The target is a Rieske domain-containing protein from Euteleosteomorpha.

Target sequence: MEDRGEGEEPAAGLHFVGMKEDLIKAKRSFRTLEGRDILVLYHQEMFYALDFHCYHAGGPLQNGDIEEFDGKLCIVCPKHKYKISLAEGESIYRATNPYDPVPTTRWYSKGIKQRVHTVTETDGDVYVTLSHMSRFIESDYFQGEKGKAERERMEAEDSSKKSNTTS

Starting minibinder sequence: MEIVRRVVESLRREGLVEESYLYELKDAVKRRMERGEKVPGLDLEELYRIAVEILKYFGDESNRRYVARKKRRALRIMERYLRQ

The predicted pose of the binder on its target:
């Protein structure tokens, strides 16, 4: 990582994802890097990169609202409102015990569930380095063969419904 | 309905009713109602209305007792269903 050798070869796993100005204008960009679907985000002057498919059900995060919850900037999965921190991929949620004498809503964590990746800017160009895959993180499932097949079946069903609705 | 078991199990195991599970419950109940399906022992319309009301005020400190009361009602409905 700290090796700044001659030749100007990018480090293994360093992927160009676009020019800074283009990514800022788009705000959200889809990329496939080493067969992995990635969402690149620009929000409040910061770039983020994370797995494109929500760890819970594989749905796309592209249209998720970005909001702050419990001091953490999160993207909200459109399907079932799972809240995933952009910095760490932590899944957080609100909950209460309705049988407590004083029922209080609190924030809880399921831990890291969505893989996030490193964004690097150099001379107006933006790169992503994929996270080290030494540990399974639950969003990985939807990047593998079974999860991809599951997503494709759901997408085919949605397309079939759309073709049935108009003509 | 598997979401009903998950909600009840979450309460029994962790003492918590999670907002995300309520969204899943609402969606599952709504889809069944739209298809005209019935679930023996489960009043889908009542459960749907309660889920909507809970989510409307989720995290609203001014209404926390009201919301807790509605959650307890929903849980009683779901627990009775599971005992069948």
């Amino acid at each position: 990582m700290e090796d700044r050798g001659e030749g100007e070869e990018p480090a293994a796993g360093l992927h160009f994802v676009g020019m800074k100005e283009d990514l800022i204008k788009a705000k959200r960009s889809f990329r496939t890097l080493e067969g992995r679907d990635i969402l690149v985000l620009y929000h409040q002057e910061m770039f983020y990169a994370l797995d494109f498919h929500c760890y819970h059900a594989g749905g796309p995060l592209q249209n998720g609202d970005i909001e702050e919850f419990d001091g953490k900037l999160c993207i909200v999965c459109p399907k079932h409102k799972y809240k995933i921190s952009l910095a760490e991929g932590e899944s957080i949620y609100r909950a209460t015990n309705p049988y407590d004498p004083v029922p209080t809503t609190r924030w809880y964590s399921k831990g890291i569930k969505q893989r996030v990746h490193t964004v690097t800017e150099t001379d107006g160009d933006v790169y992503v380095t994929l996270s080290h895959m030494s540990r399974f993180i639950e969003s990985d499932y939807f990047q593998g063969e079974k999860g991809k097949a599951e997503r494709e079946r759901m997408e085919a069903e949605d397309s079939s419904k759309k073709s049935n609705t108009t003509s | 309905m598997e979401i009903v078991r998950r909600v009840v199990e979450s309460l029994r195991r962790e003492g918590l009713v999670e907002e995300s599970y309520l969204y899943e419950l609402k969606d599952a109940v709504k889809r069944r109602m739209e298809r005209g399906e019935k679930v023996p022992g489960l009043d889908l319309e009542e459960l749907y209305r309660i889920a909507v009301e809970i989510l409307k005020y989720f995290g609203d400190e001014s209404n926390r007792r009201y919301v807790a009361r509605k959650k307890r009602r929903a849980l009683r409905i779901m627990e009775r269903y599971l005992r069948q």

Every structure and binding outcome here is a prediction drawn from a modelled interface, not a measurement.

## Round 1: L75V

L75V shortens a hydrophobic side chain in the binder's fourth helix. The starting design, the first incumbent, has no reliable placement on the target, so L75 has no assignable partners. Per the model, binding moves neither up nor down. The variant's placement is equally uncertain, and leucine stays.

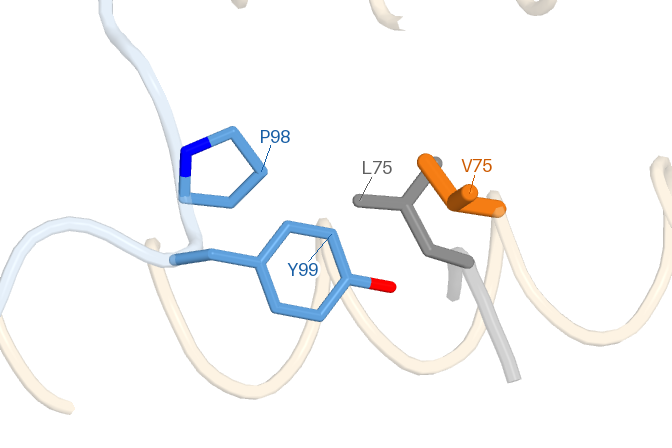
L75V with target P98 and Y99, showing the old side chain in gray, the new one in orange and target residues in blue. The close-ups each come from a single predicted structure, whose polar contacts are dashed; the text goes by what most predictions agree on, which may be fewer bonds.

## Round 2: D27E

D27E lengthens an acidic side chain in the binder's second helix, where contacts are likewise undefined. For this binder, the edit is predicted to be binding-neutral. Extra reach with the same charge brings no settled docking, and the edit is dropped.

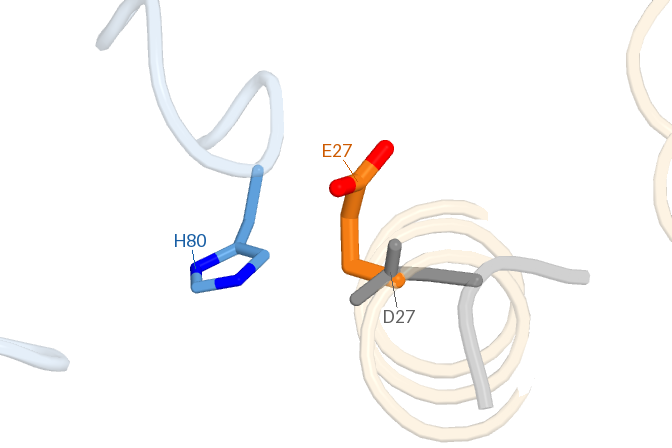
D27E, drawn with target H80.

## Round 3: R76E

R76E reverses a charge in the binder's fourth helix, replacing an arginine with no established partner. The variant keeps about the same predicted affinity. With the complex still ill-defined, there are no contacts to interpret, and the starting design remains the incumbent.

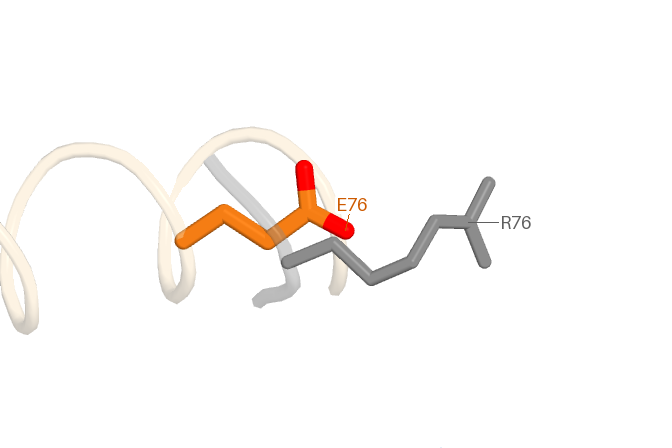
R76E, with no target residue near enough to draw.

## Round 4: S20N

S20N exchanges a small hydroxyl for a longer amide in the binder's second helix. The serine has no contacts that can be trusted. The edit strengthens predicted binding to the target, and this design becomes the incumbent.

The binder now has a defined placement, in which N20 hydrogen-bonds to the backbone of target H80 and K81 and rests against target Y82. An amide can both donate and accept hydrogen bonds, and this one plausibly reaches backbone groups that serine cannot. Such bonds are directional, which may help fix the helix in one position.

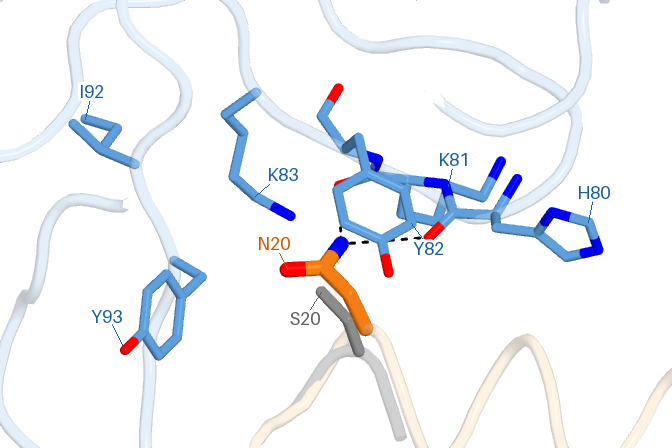
S20N among target H80, K81, Y82, K83, I92 and Y93.

## Round 5: E14D

E14D shortens an acid in the binder's first helix that only grazes target Y93. Carrying this edit, the modelled complex appears as stable as the incumbent. D14 has no lasting target contact, while binder R31 gains a salt bridge with target D158. The original contact is probably too marginal to matter, and the edit is not kept.

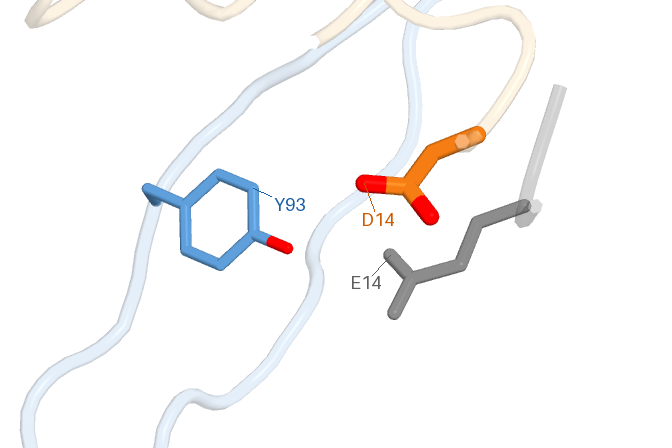
E14D, drawn with target Y93.

## Round 6: G15E

G15E adds an acidic side chain to the loop after the binder's first helix, where the glycine backbone hydrogen-bonds to target N97. If you make this edit, predicted binding goes down.

E15 merely brushes target T96 and P98, and the bond to N97 is gone. Elsewhere, binder K71 loses its hydrogen bond to target T96, and binder R31 gains the salt bridge with target D158. Glycine allows backbone angles that other residues resist, so the loop may need it to fit the target. G15 stays.

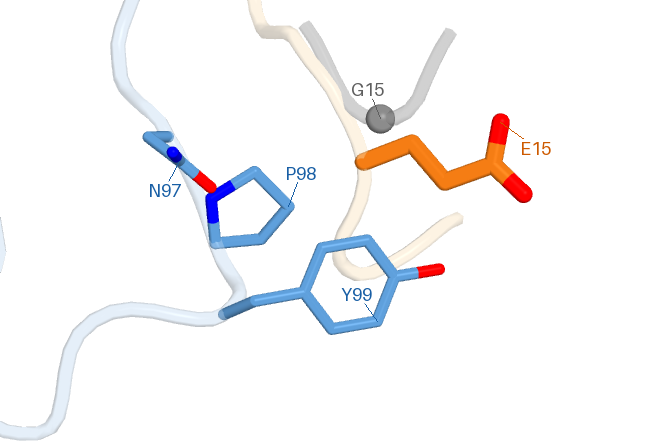
G15E with target N97, P98 and Y99.

## Round 7: N20M

N20M puts a flexible, nonpolar side chain in place of the binder amide that bonds to the backbone of target H80 and K81 and lies against Y82. Per the model, binding moves downward relative to the incumbent.

M20 packs against target Y82, Y93 and K110, and binder L11 gains contact with target P98, but the hydrogen bonds from position 20 disappear. The added packing apparently cannot make up for leaving those backbone groups without their polar partner. N20 is retained.

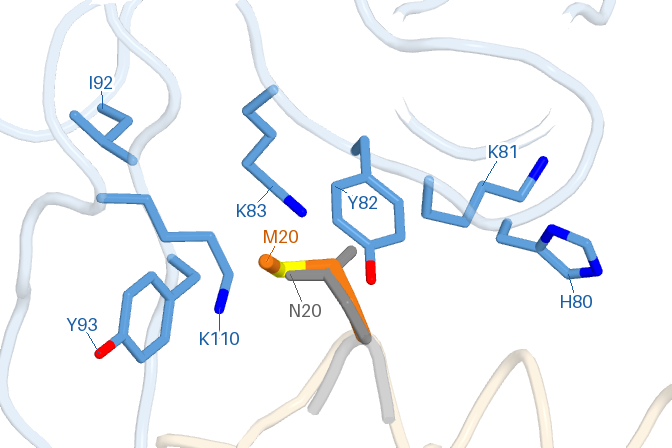
N20M among target H80, K81, Y82, K83, I92, Y93 and K110.

## Round 8: V17W

V17W greatly enlarges a binder loop residue that makes a backbone-to-backbone hydrogen bond with target T96 and leans on target P98. The variant keeps its predicted affinity.

W17 preserves both interactions, which suggests that the backbone matters more here than side-chain size. Around it, binder L16, E19 and A68 lose contacts with target T96, K83 and P103, respectively. Binder R31 pairs with target D158 but also nears the like charge of target K79. These shifts may offset one another, and the incumbent stands.

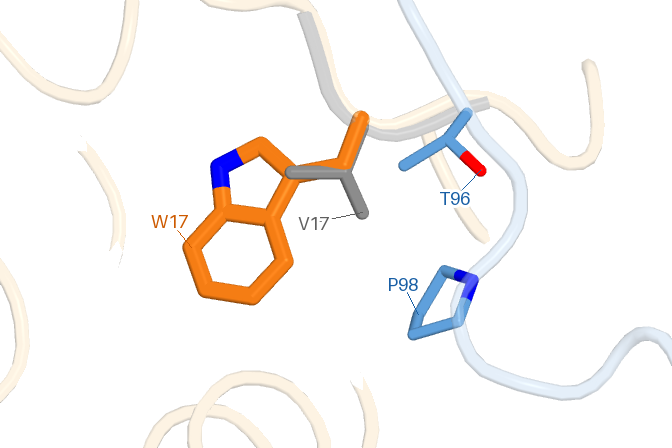
V17W with target T96 and P98.

## Round 9: R35Y

R35Y trades a positive charge for an aromatic ring in the binder's second helix, where arginine makes only glancing contact with target E157. The edit leaves computed binding essentially unchanged. Y35 skims target E157, S160 and K161 without engaging them firmly, so the position seems peripheral. R35 stays.

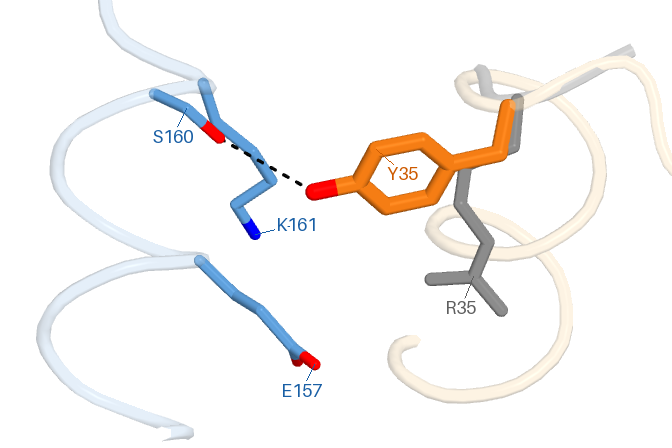
R35Y with target E157, S160 and K161.

## Round 10: Y23M

Y23M removes a ring in the binder's second helix that lies against target H80 and K81. Carrying the edit, the modelled complex appears about as stable as the incumbent. M23 keeps only the K81 contact, and binder E19 loses its salt bridge with target K83. Methionine probably supplies enough nonpolar surface to stand in for the ring, but it is not adopted.

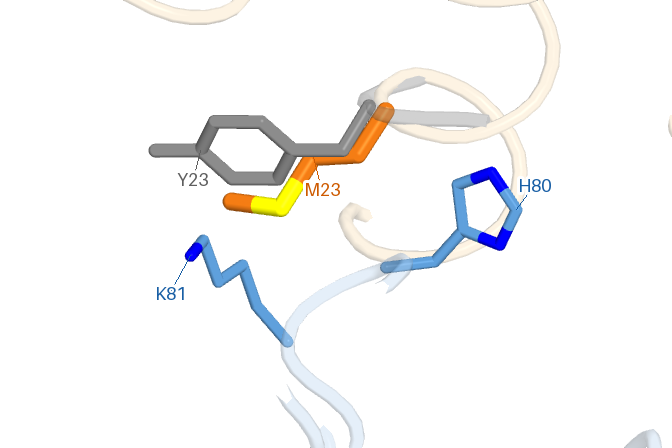
Y23M with target H80 and K81, the old binder superimposed on the new pose.

## Round 11: R65Q

R65Q places a shorter, neutral amide in the binder's fourth helix, where arginine hardly meets target P101. If you make this edit, predicted binding goes up, and the variant becomes the incumbent, with N20 carried along.

Q65 hydrogen-bonds to the backbone of target P101 and packs against P103. Binder R31 comes near both target D158 and K79, while binder L75 leaves target Y99. A smaller side chain without positive charge may sit more easily beside this proline-rich target loop. The gain could therefore come from removing arginine and need not depend on the new bond.

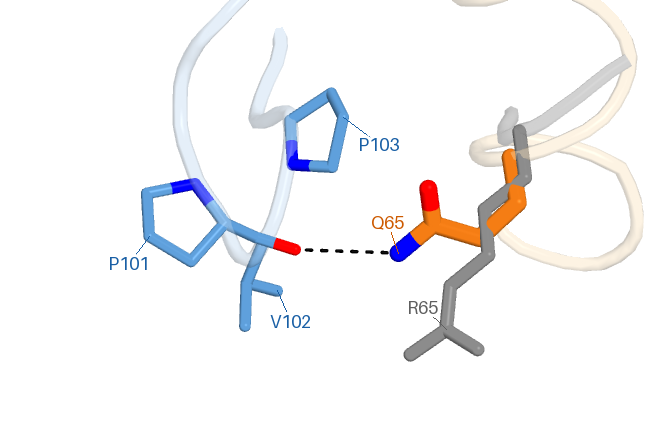
R65Q with target P101, V102 and P103.

## Round 12: E18D

E18D shortens a binder loop residue that rests on target Y93 and forms a salt bridge with target K110. With this edit in place, predicted binding goes down.

D18 keeps both interactions, so its own contacts do not explain the decline. Farther away, binder R64 loses its packing against target V102 and P103. One possibility is that the shorter acid holds its partners only by shifting the binder, at the fourth helix's expense. E18 stays.

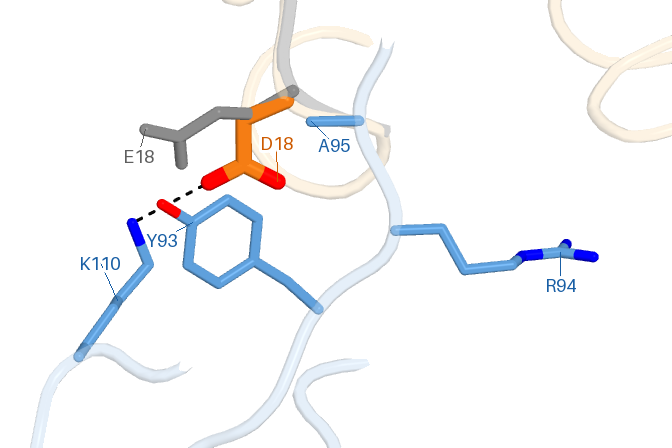
E18D with target Y93, R94, A95 and K110.

## Round 13: G15E

G15E returns, now in an incumbent carrying Q65, and again replaces the loop glycine whose backbone bonds to target N97. Per the model, binding moves sharply downward.

This time E15 keeps the backbone bond and adds another to N97, and binder L11 gains target P98. However, binder Q65 loses its bond to target P101, and both R64 and Q65 come away from target P103. Glutamate is thus disfavored whether or not the N97 bond survives, suggesting that it disturbs how the binder sits as a whole. The edit is discarded.

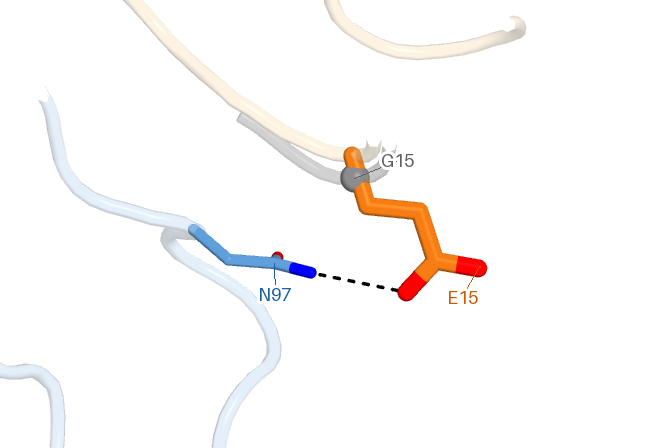
G15E, drawn with target N97.

## Round 14: K71Q

K71Q removes a positive charge from the binder's fourth helix, where lysine hydrogen-bonds to target T96 and lies against P98. For this binder, the edit is predicted to help binding greatly, and it joins N20 and Q65 in the incumbent.

Q71 keeps the P98 packing but loses the hydrogen bond, and binder R31 approaches the like charge of target K161. These contacts do not account for the gain. A neutral amide may be cheaper than a charged amine to withdraw from water beside a proline ring.

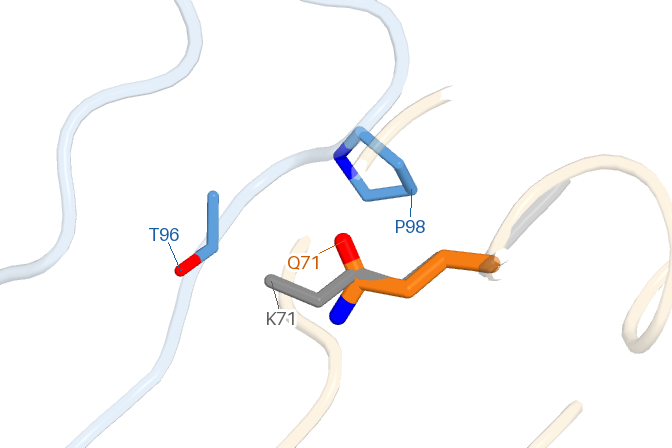
K71Q with target T96 and P98.

## Round 15: G59T

G59T adds a branched side chain to a binder loop at a glycine that lightly touches target R94 and T105. The variant retains its predicted affinity. T59 packs against target R94, the backbone of binder F58 bonds to target T105, and binder R64 bonds to target T104. The new contacts may be offset by the cost of constraining the loop, and the edit is not carried forward.

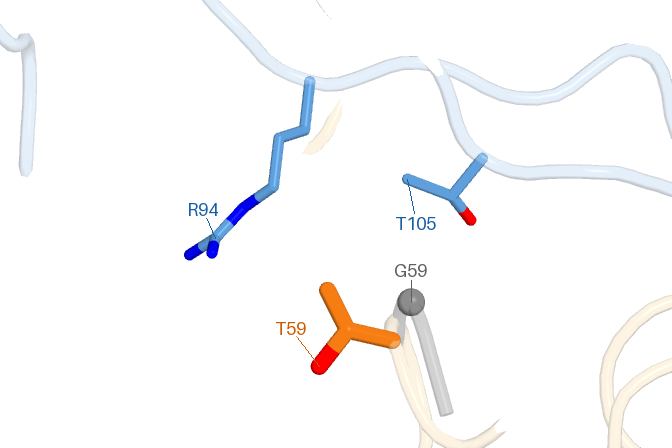
G59T with target R94 and T105.

## Round 16: Q65D

Q65D puts a short acid in the binder's fourth helix, replacing the amide that bonds to the backbone of target P101 and rests on P103. The edit leaves predicted binding about unchanged.

D65 only grazes the two prolines, so glutamine's hydrogen bond appears dispensable, at least alongside Q71. This supports the idea that the earlier gain here comes largely from removing arginine. The incumbent keeps Q65.

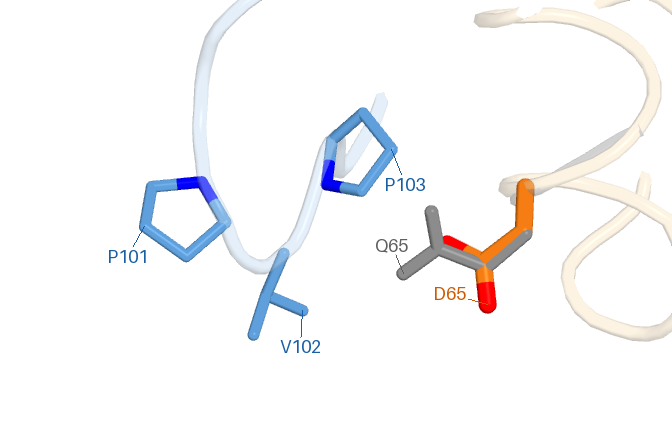
Q65D with target P101, V102 and P103.

## What the target asks of a binder

The best design overall carries S20N, R65Q and K71Q. It is predicted to bind far better than the start, through a confidently modelled interface.

Final sequence: MEIVRRVVESLRREGLVEENYLYELKDAVKRRMERGEKVPGLDLEELYRIAVEILKYFGDESNRQYVARKQRRALRIMERYLRQ

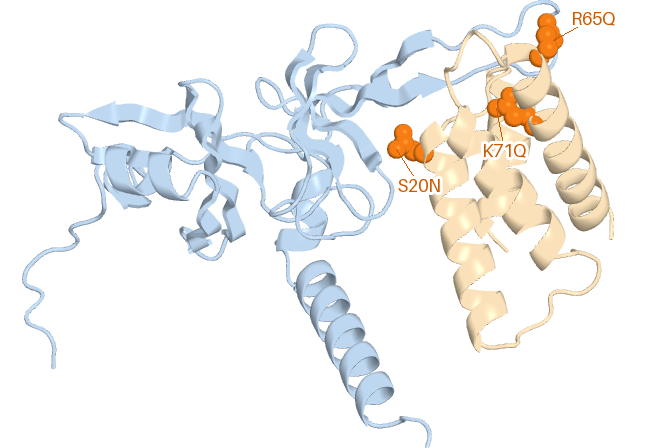
The final complex, with the target in pale blue, the binder in pale orange and side chains that differ from the start as orange spheres.

The predictions favor a binder whose residues 15 to 19 follow the target from Y93 to P98. Binder V17 and E19 pair backbone to backbone with target T96 and R94, while the acids E18 and E19 meet target K110, K83 and R94. Glycine is preferred to glutamate at binder position 15, and glutamate to aspartate at 18. At 20, an amide that bonds to the target backbone does better than serine or methionine, with binder Y23, E24 and D27 gathered nearby around target H80.

Along the target's proline-rich loop, the predictions favor glutamine over lysine at binder position 71 and a shorter side chain without positive charge at 65. Binder R64, A68 and R72 also touch this loop, so positive charge is not excluded throughout. Their individual contributions are untested, as are those of the nonpolar L11, L16 and F58.

Binder positions 14, 17, 23, 35 and 59 tolerate the edits tried without predicted benefit. The changes to avoid, by these predictions, are trading the polar bonds at 20 for nonpolar packing, and making loop edits at 15 or 18 that can look harmless locally while loosening the fourth helix's contacts.